# Reading a nanobody interface on a PilZ domain-containing protein, mutant by mutant

Target, a PilZ domain-containing protein: MNRLRFLRSPSPAPRPRRFAYPVPWRVDRSAAPHLRLVNDGREPLSGVTVSVAGGSRLRVSGPSSVQPGEAVRASVSGRHPERDTVLVVRWFPPDGREYLWQISL

Starting binder, a nanobody: QVQLQESGGGLVQAGGSLRLSCAASGRTSSINEYGWFRKAPGKEREFVAAISWSDGSTYYADSVKGRFAFSRDNAKNTVYLQMNSLKPEDTAVYYCVATSFVVVHLDTLLAWQYWGQGTQVTVSS

This is the structural model for those sequences.
């Protein structure tokens, strides 16, 4: 199992934290307003939730345990979803820590 | 279930220094990240600095890099912000923050679960 709790190996050391963690999600916007959050990592992600902050409405479908290559779909509606939508993605990789990632459309 | 107590704020002349402290109590074993935010009058809360509890890595807003140093004392569950070369624009209420999440974007206010009451820092010209 992973010997590093939160981030990739410290071999490539000193870096600002902001981009030290390789976020496993690829956001596929090709079918907007329907988004796919694809697990492009190599590990299963558990406890996956997506929520919205802001004025938009959100419908989420897909598994809460997302295997490599699988996706969660989020359908966003509202007046200007691309302007008004902040999504909060939460997940647990096998290291057991809860990750929080905020994205905009 | 985590309480944060800031201390060390006050009035200081431009170019001076202050050291802020934040003592954590309660269920602190679950905390992954500590940080500082600040709110100046008429402005939104702004990320200042963060420290990863597991490995001590520190991160700073560009506006404070090279002037502020964030450190920790694991035994006392206390974090410190050394603020040097203070400028009038550093005047703000400084909030100690903490979270059990691994925060990907450090300026995400919603990610910080616990907030102190704040301590005033005033830098006079």
């Amino acid at each position: 199992m992973n010997r590093l709790r939160f981030l990739r190996s410290p071999s490539p050391a000193p870096r600002p934290r902001r981009f030290a963690y390789p976020v496993p999600w690829r956001v596929d916007r090709s079918a907007a307003p329907h988004l796919r959050l694809v697990n492009d990592g190599r590990e299963p992600l558990s406890g996956v939730t997506v929520s919205v902050a802001g004025g938009s409405r959100l419908r989420v479908s897909g598994p809460s345990s997302v295997q490599p290559g699988e996706a969660v779909r989020a359908s966003v509606s509202g007046r200007h979803p691309e302007r008004d939508t902040v999504l909060v993605v939460r997940w647990f990789p096998p290291d057991g820590r809860e990750y929080l990632w905020q994205i905009s459309l | 279930q985590v309480q944060l107590q800031e201390s060390g704020g006050g009035l200081v002349q431009a170019g001076g220094s202050l050291r802020l402290s934040c003592a954590a109590s309660g269920r602190t074993s679950s905390i992954n990240e500590y940080g500082w935010f600040r709110k100046a009058p008429g402005k939104e809360r702004e990320f200042v600095a963060a420290i990863s509890w597991s490995d001590g890595s520190t991160y700073y807003a560009d506006s404070v890099k090279g002037r502020f140093a964030f450190s920790r004392d694991n035994a006392k569950n206390t974090v410190y912000l050394q603020m040097n070369s203070l400028k009038p624009e550093d005047t703000a209420v400084y909030y100690c923050v903490a979270t059990s999440f691994v925060v990907v974007h450090l300026d995400t206010l919603l990610a910080w679960q616990y907030w102190g009451q704040g301590t005033q820092v005033t830098v006079s010209s």

Binder residues are counted straight along the chain shown, not by an antibody numbering scheme. Everything below is computed: a model predicts each structure and judges its interface, and no experiment has measured binding.

Where does the nanobody sit? Mostly its third loop, CDR3, lies along the target strand Tyr99 to Gln102. Nearby target loops add Arg17, Tyr21, Val23, Arg97 and Glu98. The site thus mixes greasy and aromatic surface with charge. In the starting model, the backbone of binder Val102 hydrogen-bonds with target Glu98 and Leu100, and that of binder Val104 with Leu100.

## 1. Asn32Pro, Phe101Val, Leu106Val

Problem: Asn32 is in CDR1; Phe101 and Leu106 are in CDR3. What happens when all three become smaller or stiffer nonpolar residues?

Solution: The calculation strongly disfavors this mutant, and the starting design remains the running best. Asn32 had hydrogen-bonded to target Arg97, Phe101 had packed on Arg90, Glu98 and Leu100, and Leu106 on Arg17. The mutant has no reliable predicted placement, so no new contacts can be read. Proline cannot replace asparagine's side-chain hydrogen bond, which may contribute, but the three swaps cannot be separated.

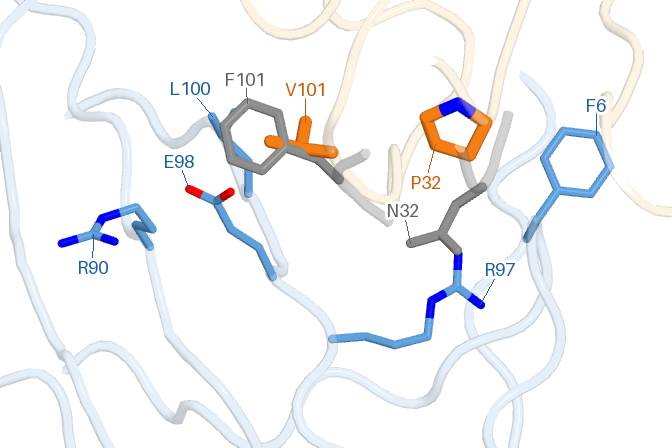
Close-up of Phe101Val and Asn32Pro, old side chains gray and new ones orange, near target residues (blue) including Arg90, Arg97, Glu98 and Leu100. Throughout, dashed lines are the polar contacts of just the one model drawn; only those that persist from model to model count as bonds in the text.

## 2. His105Leu

Problem: One CDR3 swap trades a polar ring for a greasy chain of moderate size. Does the site accept it?

Solution: A large predicted loss; the running best is unchanged. His105 had hydrogen-bonded to target Trp101. Leucine's side chain cannot form such a bond, a likely reason for the loss, though the mutant's own pose is too uncertain to inspect.

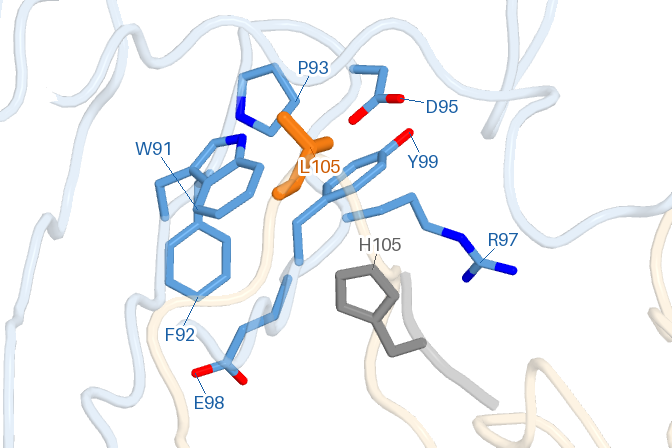
Close-up of His105Leu, the variant laid onto the earlier design's pose, with target residues including Trp91, Arg97 and Tyr99.

## 3. Ser54Lys, Tyr59Phe, Val104Arg

Problem: Two swaps fall in CDR2: Ser54 gains a positive charge and Tyr59 loses its hydroxyl. The third puts a long, charged arginine at CDR3 position 104. What is the combined effect?

Solution: Strongly disfavored by the calculation, so nothing is carried forward. Ser54 had no steady target contact, Tyr59 packed on Pro16 and Arg17, and Val104 packed on Tyr21, Val23 and Trp101. No dependable pose replaces these. Charge placed against that greasy patch is a plausible culprit, but this mutant cannot isolate it.

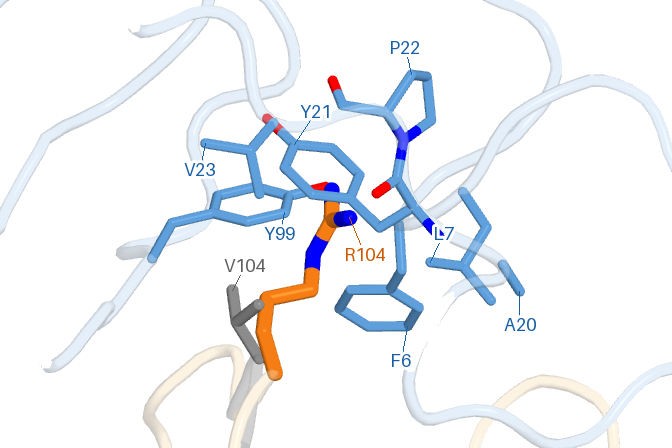
Close-up of Val104Arg, the variant laid onto the earlier design's pose, with target residues including Ala20, Tyr21, Val23 and Tyr99.

## 4. Phe101Ser, Val103Leu

Problem: In CDR3, a large aromatic shrinks to a small polar residue while a nearby valine grows by one carbon. Do the two changes pay off together?

Solution: Yes, a predicted gain, and this mutant becomes the running best. Ser101 gives up Phe101's packing on target Arg90 but keeps Glu98 and Leu100, adding a hydrogen bond to Glu98. Leu103 now packs on Leu100, which Val103 only grazed. A small polar group beside Glu98 and more greasy surface beside Leu100 both make sense, though the credit is shared.

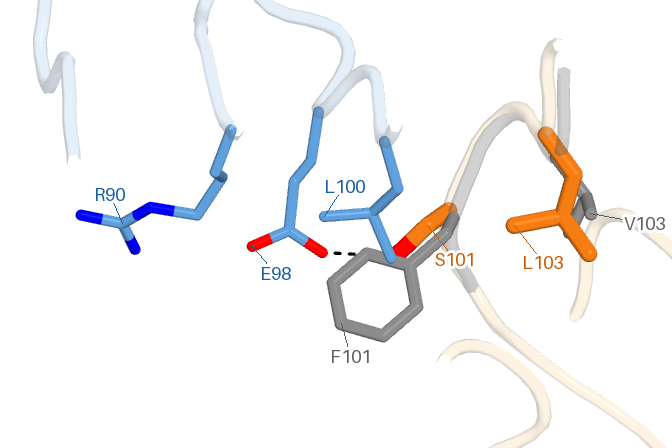
Close-up of Phe101Ser and Val103Leu, with target residues Arg90, Glu98 and Leu100.

## 5. Val104Ala, His105Tyr

Problem: Position 104 shrinks while its neighbor grows into a larger aromatic. Can one offset the other?

Solution: Not in this model: the predicted loss is large, and the running best holds. Val104 had packed on target Val23 and Trp101; His105 had touched Arg15 and hydrogen-bonded to Trp101. With no trustworthy pose, the new contacts are unknown. Alanine offers less greasy surface than valine, which may be part of the cause.

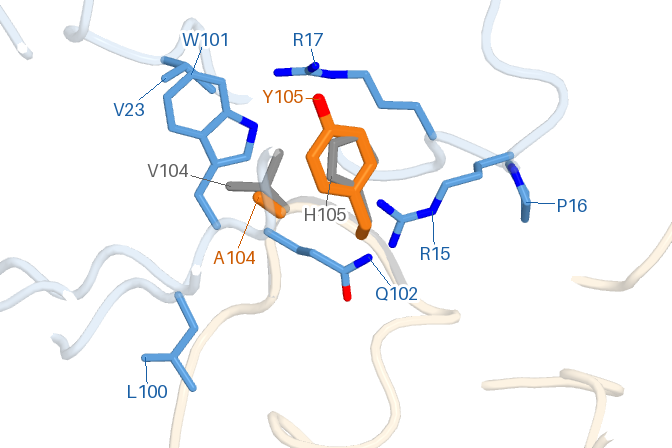
Close-up of Val104Ala and His105Tyr, the variant laid onto the earlier design's pose, with target residues including Arg15, Val23, Leu100 and Trp101.

## 6. Val102Trp

Problem: A single swap puts the bulkiest natural side chain at CDR3 position 102. Is more surface better?

Solution: The calculation strongly disfavors it, and the running best stays. Yet Trp102 keeps the packing on target Arg97 and Tyr99 and both backbone hydrogen bonds, and adds Phe19; binder Glu33 also gains Arg18. The contacts do not explain this loss.

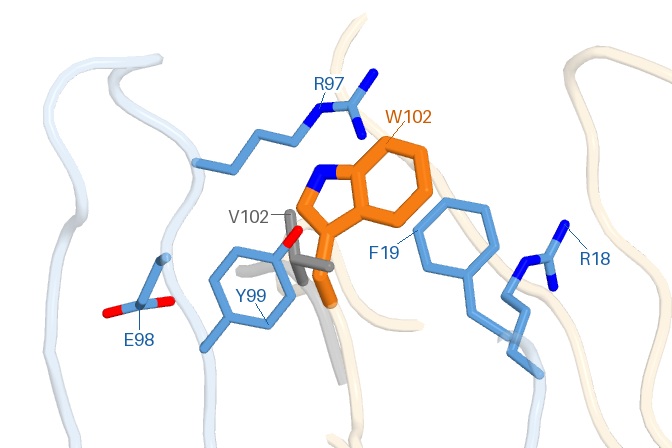
Close-up of Val102Trp, with target residues Arg18, Phe19, Arg97, Glu98 and Tyr99.

## 7. Ser101Arg, Val104Thr, Ala111Asp

Problem: Three CDR3 positions turn more polar, two of them charged. How does the interface respond?

Solution: With a large predicted loss, leaving the running best in place. Ser101 had bonded to target Glu98, Val104 had packed on Val23 and Trp101, and Ala111 on Leu100. The model no longer places the binder confidently. Polar groups facing greasy residues could be costly at 104 and 111, but no single swap can be blamed.

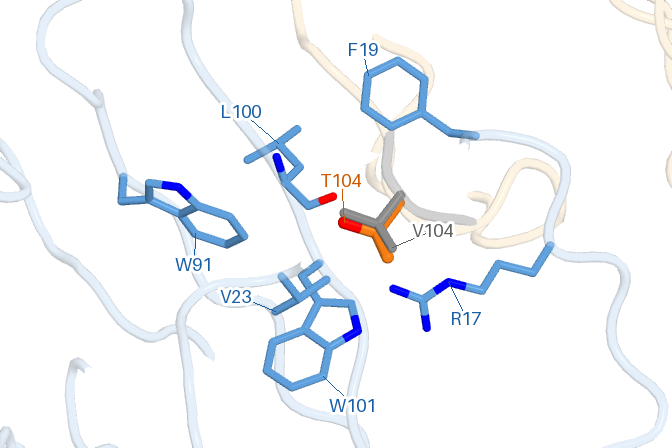
Close-up of Val104Thr, the variant laid onto the earlier design's pose, with target residues including Val23, Leu100 and Trp101.

## 8. Leu106Ile

Problem: Leucine and isoleucine have the same atoms, branched differently. Does that matter at CDR3 position 106?

Solution: It does here: a plain predicted loss, so Leu106 is retained. Leu106 made only light contact with target Pro16 and Arg18, and Ile106 keeps just the touch on Pro16. The changed branching may fit less well, but so small a difference in contact explains little.

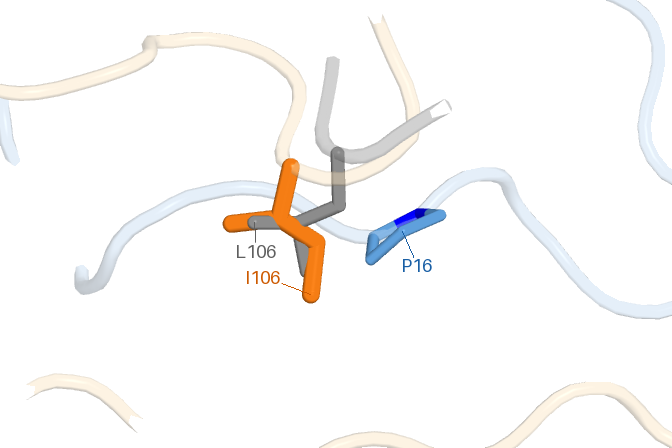
Close-up of Leu106Ile, the old binder laid onto the new pose, with target residue Pro16.

## 9. Ala111Gly

Problem: Here CDR3 loses a single methyl group and gains flexibility. Is that a cost?

Solution: No, the swap is favored by the calculation and gives a new running best. Position 111 loses most of its contact with target Leu100, but the pose shifts: binder Leu110 now packs on Gln102, while His105 and Asp107 let go of Arg15. Glycine's small size and freedom may permit the shift.

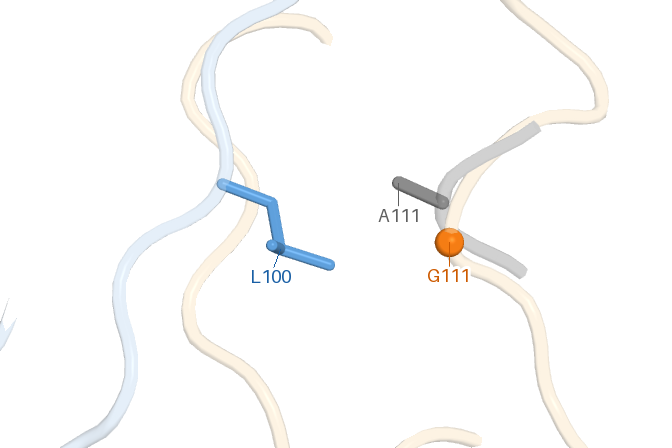
Close-up of Ala111Gly, with target residue Leu100.

## 10. Ser101Asp, Leu106His, Leu110Val

Problem: CDR3 takes on a negative charge at 101, a polar ring at 106 and a shorter chain at 110. Does it still hold the target?

Solution: The predicted loss is large, and the running best is kept. Ser101 had hydrogen-bonded to target Glu98, Leu106 had brushed Pro16, and Leu110 had packed on Gln102. No clear pose emerges. Aspartate would bring like charge to Glu98, a reasonable suspect among three.

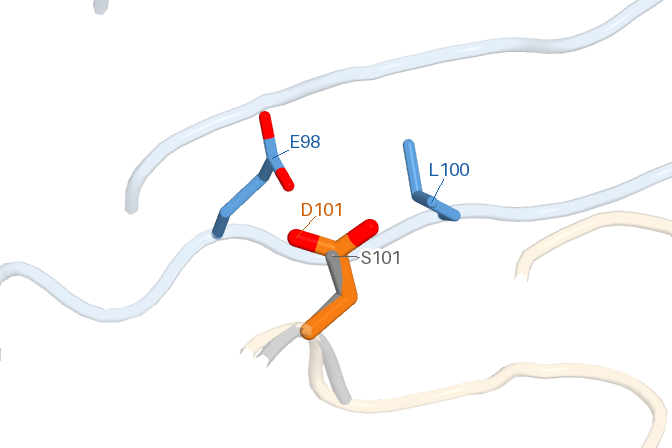
Close-up of Ser101Asp, the variant laid onto the earlier design's pose, with target residues Glu98 and Leu100.

## 11. Leu103Phe, His105Ile

Problem: Position 103 becomes aromatic and 105 becomes purely greasy. Would extra nonpolar character help?

Solution: This pair is strongly disfavored, and the running best survives. Leu103 had packed on target Leu100. His105 had hydrogen-bonded to Trp101 and to the backbone of Gln102, bonds isoleucine's side chain cannot make. That fits the loss seen with His105Leu, although Leu103Phe may also contribute and the pose is unclear.

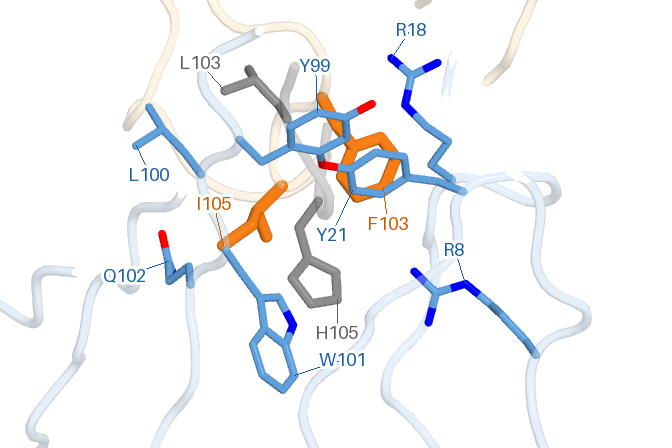
Close-up of His105Ile and Leu103Phe, the variant laid onto the earlier design's pose, with target residues including Tyr99, Leu100, Trp101 and Gln102.

## 12. Ser101Phe, Val102Asp, Asp107Met

Problem: Phenylalanine returns to 101, a negative charge enters at 102, and one leaves at 107. What follows?

Solution: Another large predicted loss, with no change to the running best. Ser101 had bonded to target Glu98, Val102 had packed on Arg97 and Tyr99, and Asp107 had no steady contact. Aspartate might have been expected to suit Arg97, but Glu98 is also close. Without a reliable pose, the cause stays open.

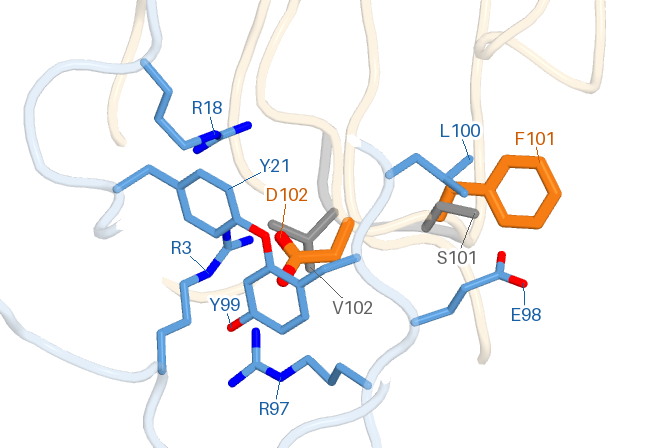
Close-up of Val102Asp and Ser101Phe, the variant laid onto the earlier design's pose, with target residues including Arg97, Glu98, Tyr99 and Leu100.

## 13. Ser52Ile, Val102Arg, His105Gln

Problem: CDR2 position 52 turns greasy, 102 becomes long and positive, and 105 trades one polar side chain for another. Is the sum a gain?

Solution: A large predicted gain, and the new running best. Ile52 packs on target Tyr21, where Ser52 had no steady contact. Arg102 keeps its backbone bonds and its packing on Arg97 and Tyr99, adding contact with Tyr21 and a hydrogen bond to Tyr99, despite like charge near Arg97. Gln105 loses the bond to Trp101 but keeps the one to Gln102's backbone and reaches Phe19. The pose also shifts, bringing binder Glu33 to Tyr21 and the backbone of Val104 to Ala20. Added contact around Tyr21 probably helps, but the three swaps share the credit.

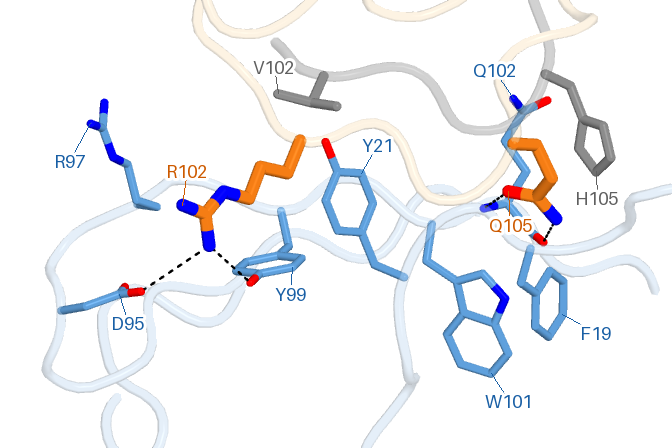
Close-up of Val102Arg and His105Gln, with target residues including Phe19, Tyr21, Arg97, Tyr99 and Gln102.

## 14. Asn32Trp, Ile52Phe, Leu103Asn

Problem: Two positions gain aromatic rings while Leu103 turns polar. Does the interface tolerate this?

Solution: The calculation says no, by a wide margin; the running best is untouched. Asn32 had only grazed target Arg97, Ile52 had packed on Tyr21, and Leu103 on Leu100. The new pose is unreliable. Polar asparagine suits greasy Leu100 poorly, one possible reason among three swaps.

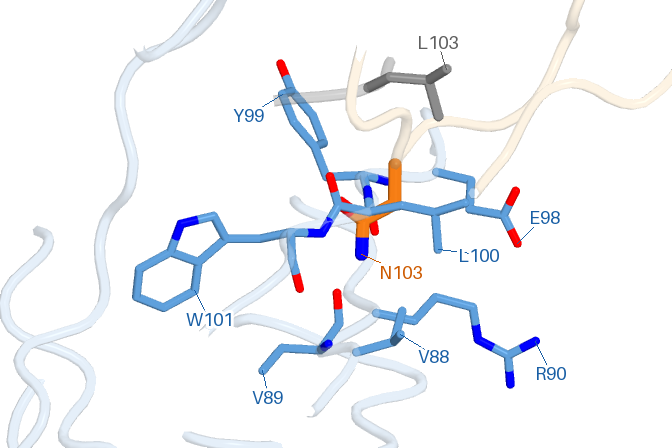
Close-up of Leu103Asn, the variant laid onto the earlier design's pose, with target residues including Val88, Tyr99, Leu100 and Trp101.

## 15. Ile52Trp, Val104Phe, Thr108His

Problem: Three swaps add rings, one of them at position 104. Does the wider reach pay?

Solution: It brings a large predicted loss, so the running best remains. Phe104 touches more target residues than Val104 did, including Trp91 and Tyr99, but its backbone bond to Ala20 goes. Trp52 trades Tyr21 for Phe19, His108 drops Thr108's hydrogen bond to Gln102, and Glu33 and Arg102 both leave Tyr21. The added bulk may force this shift; which swap drives it is unknown.

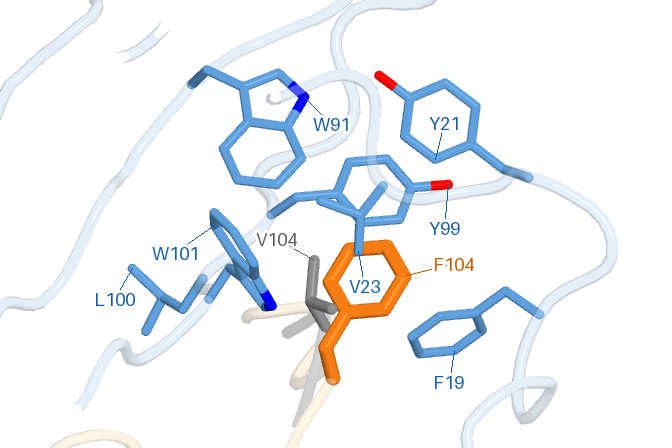
Close-up of Val104Phe, with target residues including Phe19, Tyr21, Val23, Trp91 and Trp101.

## 16. Val104Arg

Problem: Arginine enters position 104 again, this time alone and in a changed interface. What does it do by itself?

Solution: On its own it is strongly disfavored, and the running best is not replaced. Val104 had packed on target Phe19, Val23, Leu100 and Trp101, with backbone bonds to Ala20 and Leu100. No confident placement survives. A long, charged side chain probably pays heavily to sit among greasy neighbors.

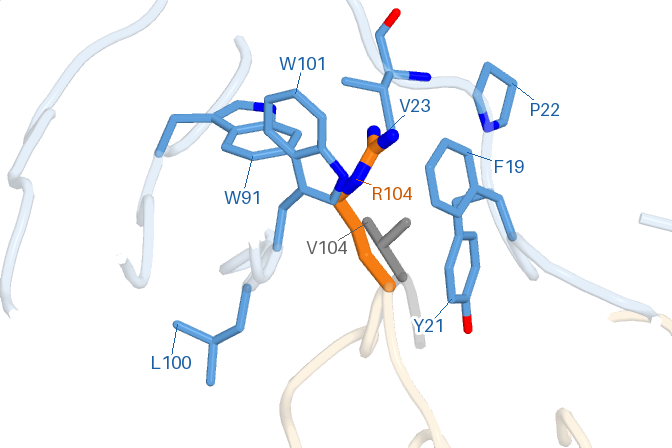
Close-up of Val104Arg, the variant laid onto the earlier design's pose, with target residues including Phe19, Val23, Leu100 and Trp101.

## What does this target want from a binder?

The overall best is the mutant carrying Ser52Ile, Val102Arg and His105Gln on top of the earlier gains, a large predicted improvement over the start.

Final binder: QVQLQESGGGLVQAGGSLRLSCAASGRTSSINEYGWFRKAPGKEREFVAAIIWSDGSTYYADSVKGRFAFSRDNAKNTVYLQMNSLKPEDTAVYYCVATSSRLVQLDTLLGWQYWGQGTQVTVSS

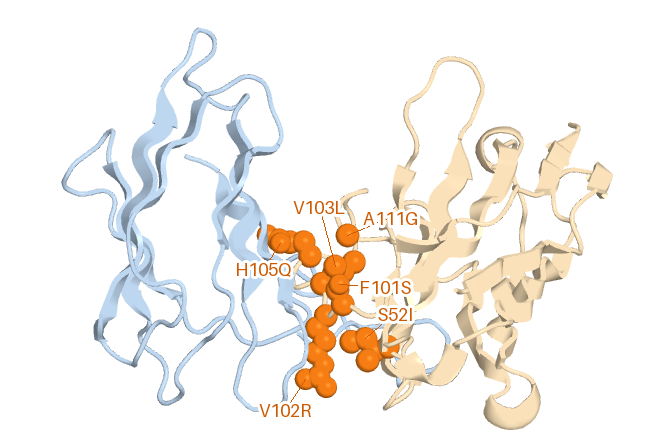
The whole final complex, target pale blue and binder pale orange, with side chains that differ from the start shown as orange spheres.

The predictions favor a CDR3 that runs along target residues Glu98 to Gln102. Position 104 is its greasy center: keep valine. Arginine fails there even alone, while alanine, threonine and phenylalanine appear only in losing combinations. Position 105 favors a polar side chain that can bond to Gln102's backbone; glutamine does so in the best design, and leucine alone loses badly.

At 102, arginine belongs to the winning trio, whereas tryptophan alone is disfavored for reasons the contacts do not show. Small, polar serine at 101 and greasy leucine at 103 arrived together in a gain, and later replacements lost only in company. Glycine at 111 is favored on its own, as is keeping leucine over isoleucine at 106.

In CDR2, isoleucine at 52 offers Tyr21 a modest greasy surface; larger rings there appear only in losing groups. What should be avoided? Above all, charge at 104 and a purely greasy side chain at 105. Nor should contacts simply be counted, since mutants that touched more of the target still lost.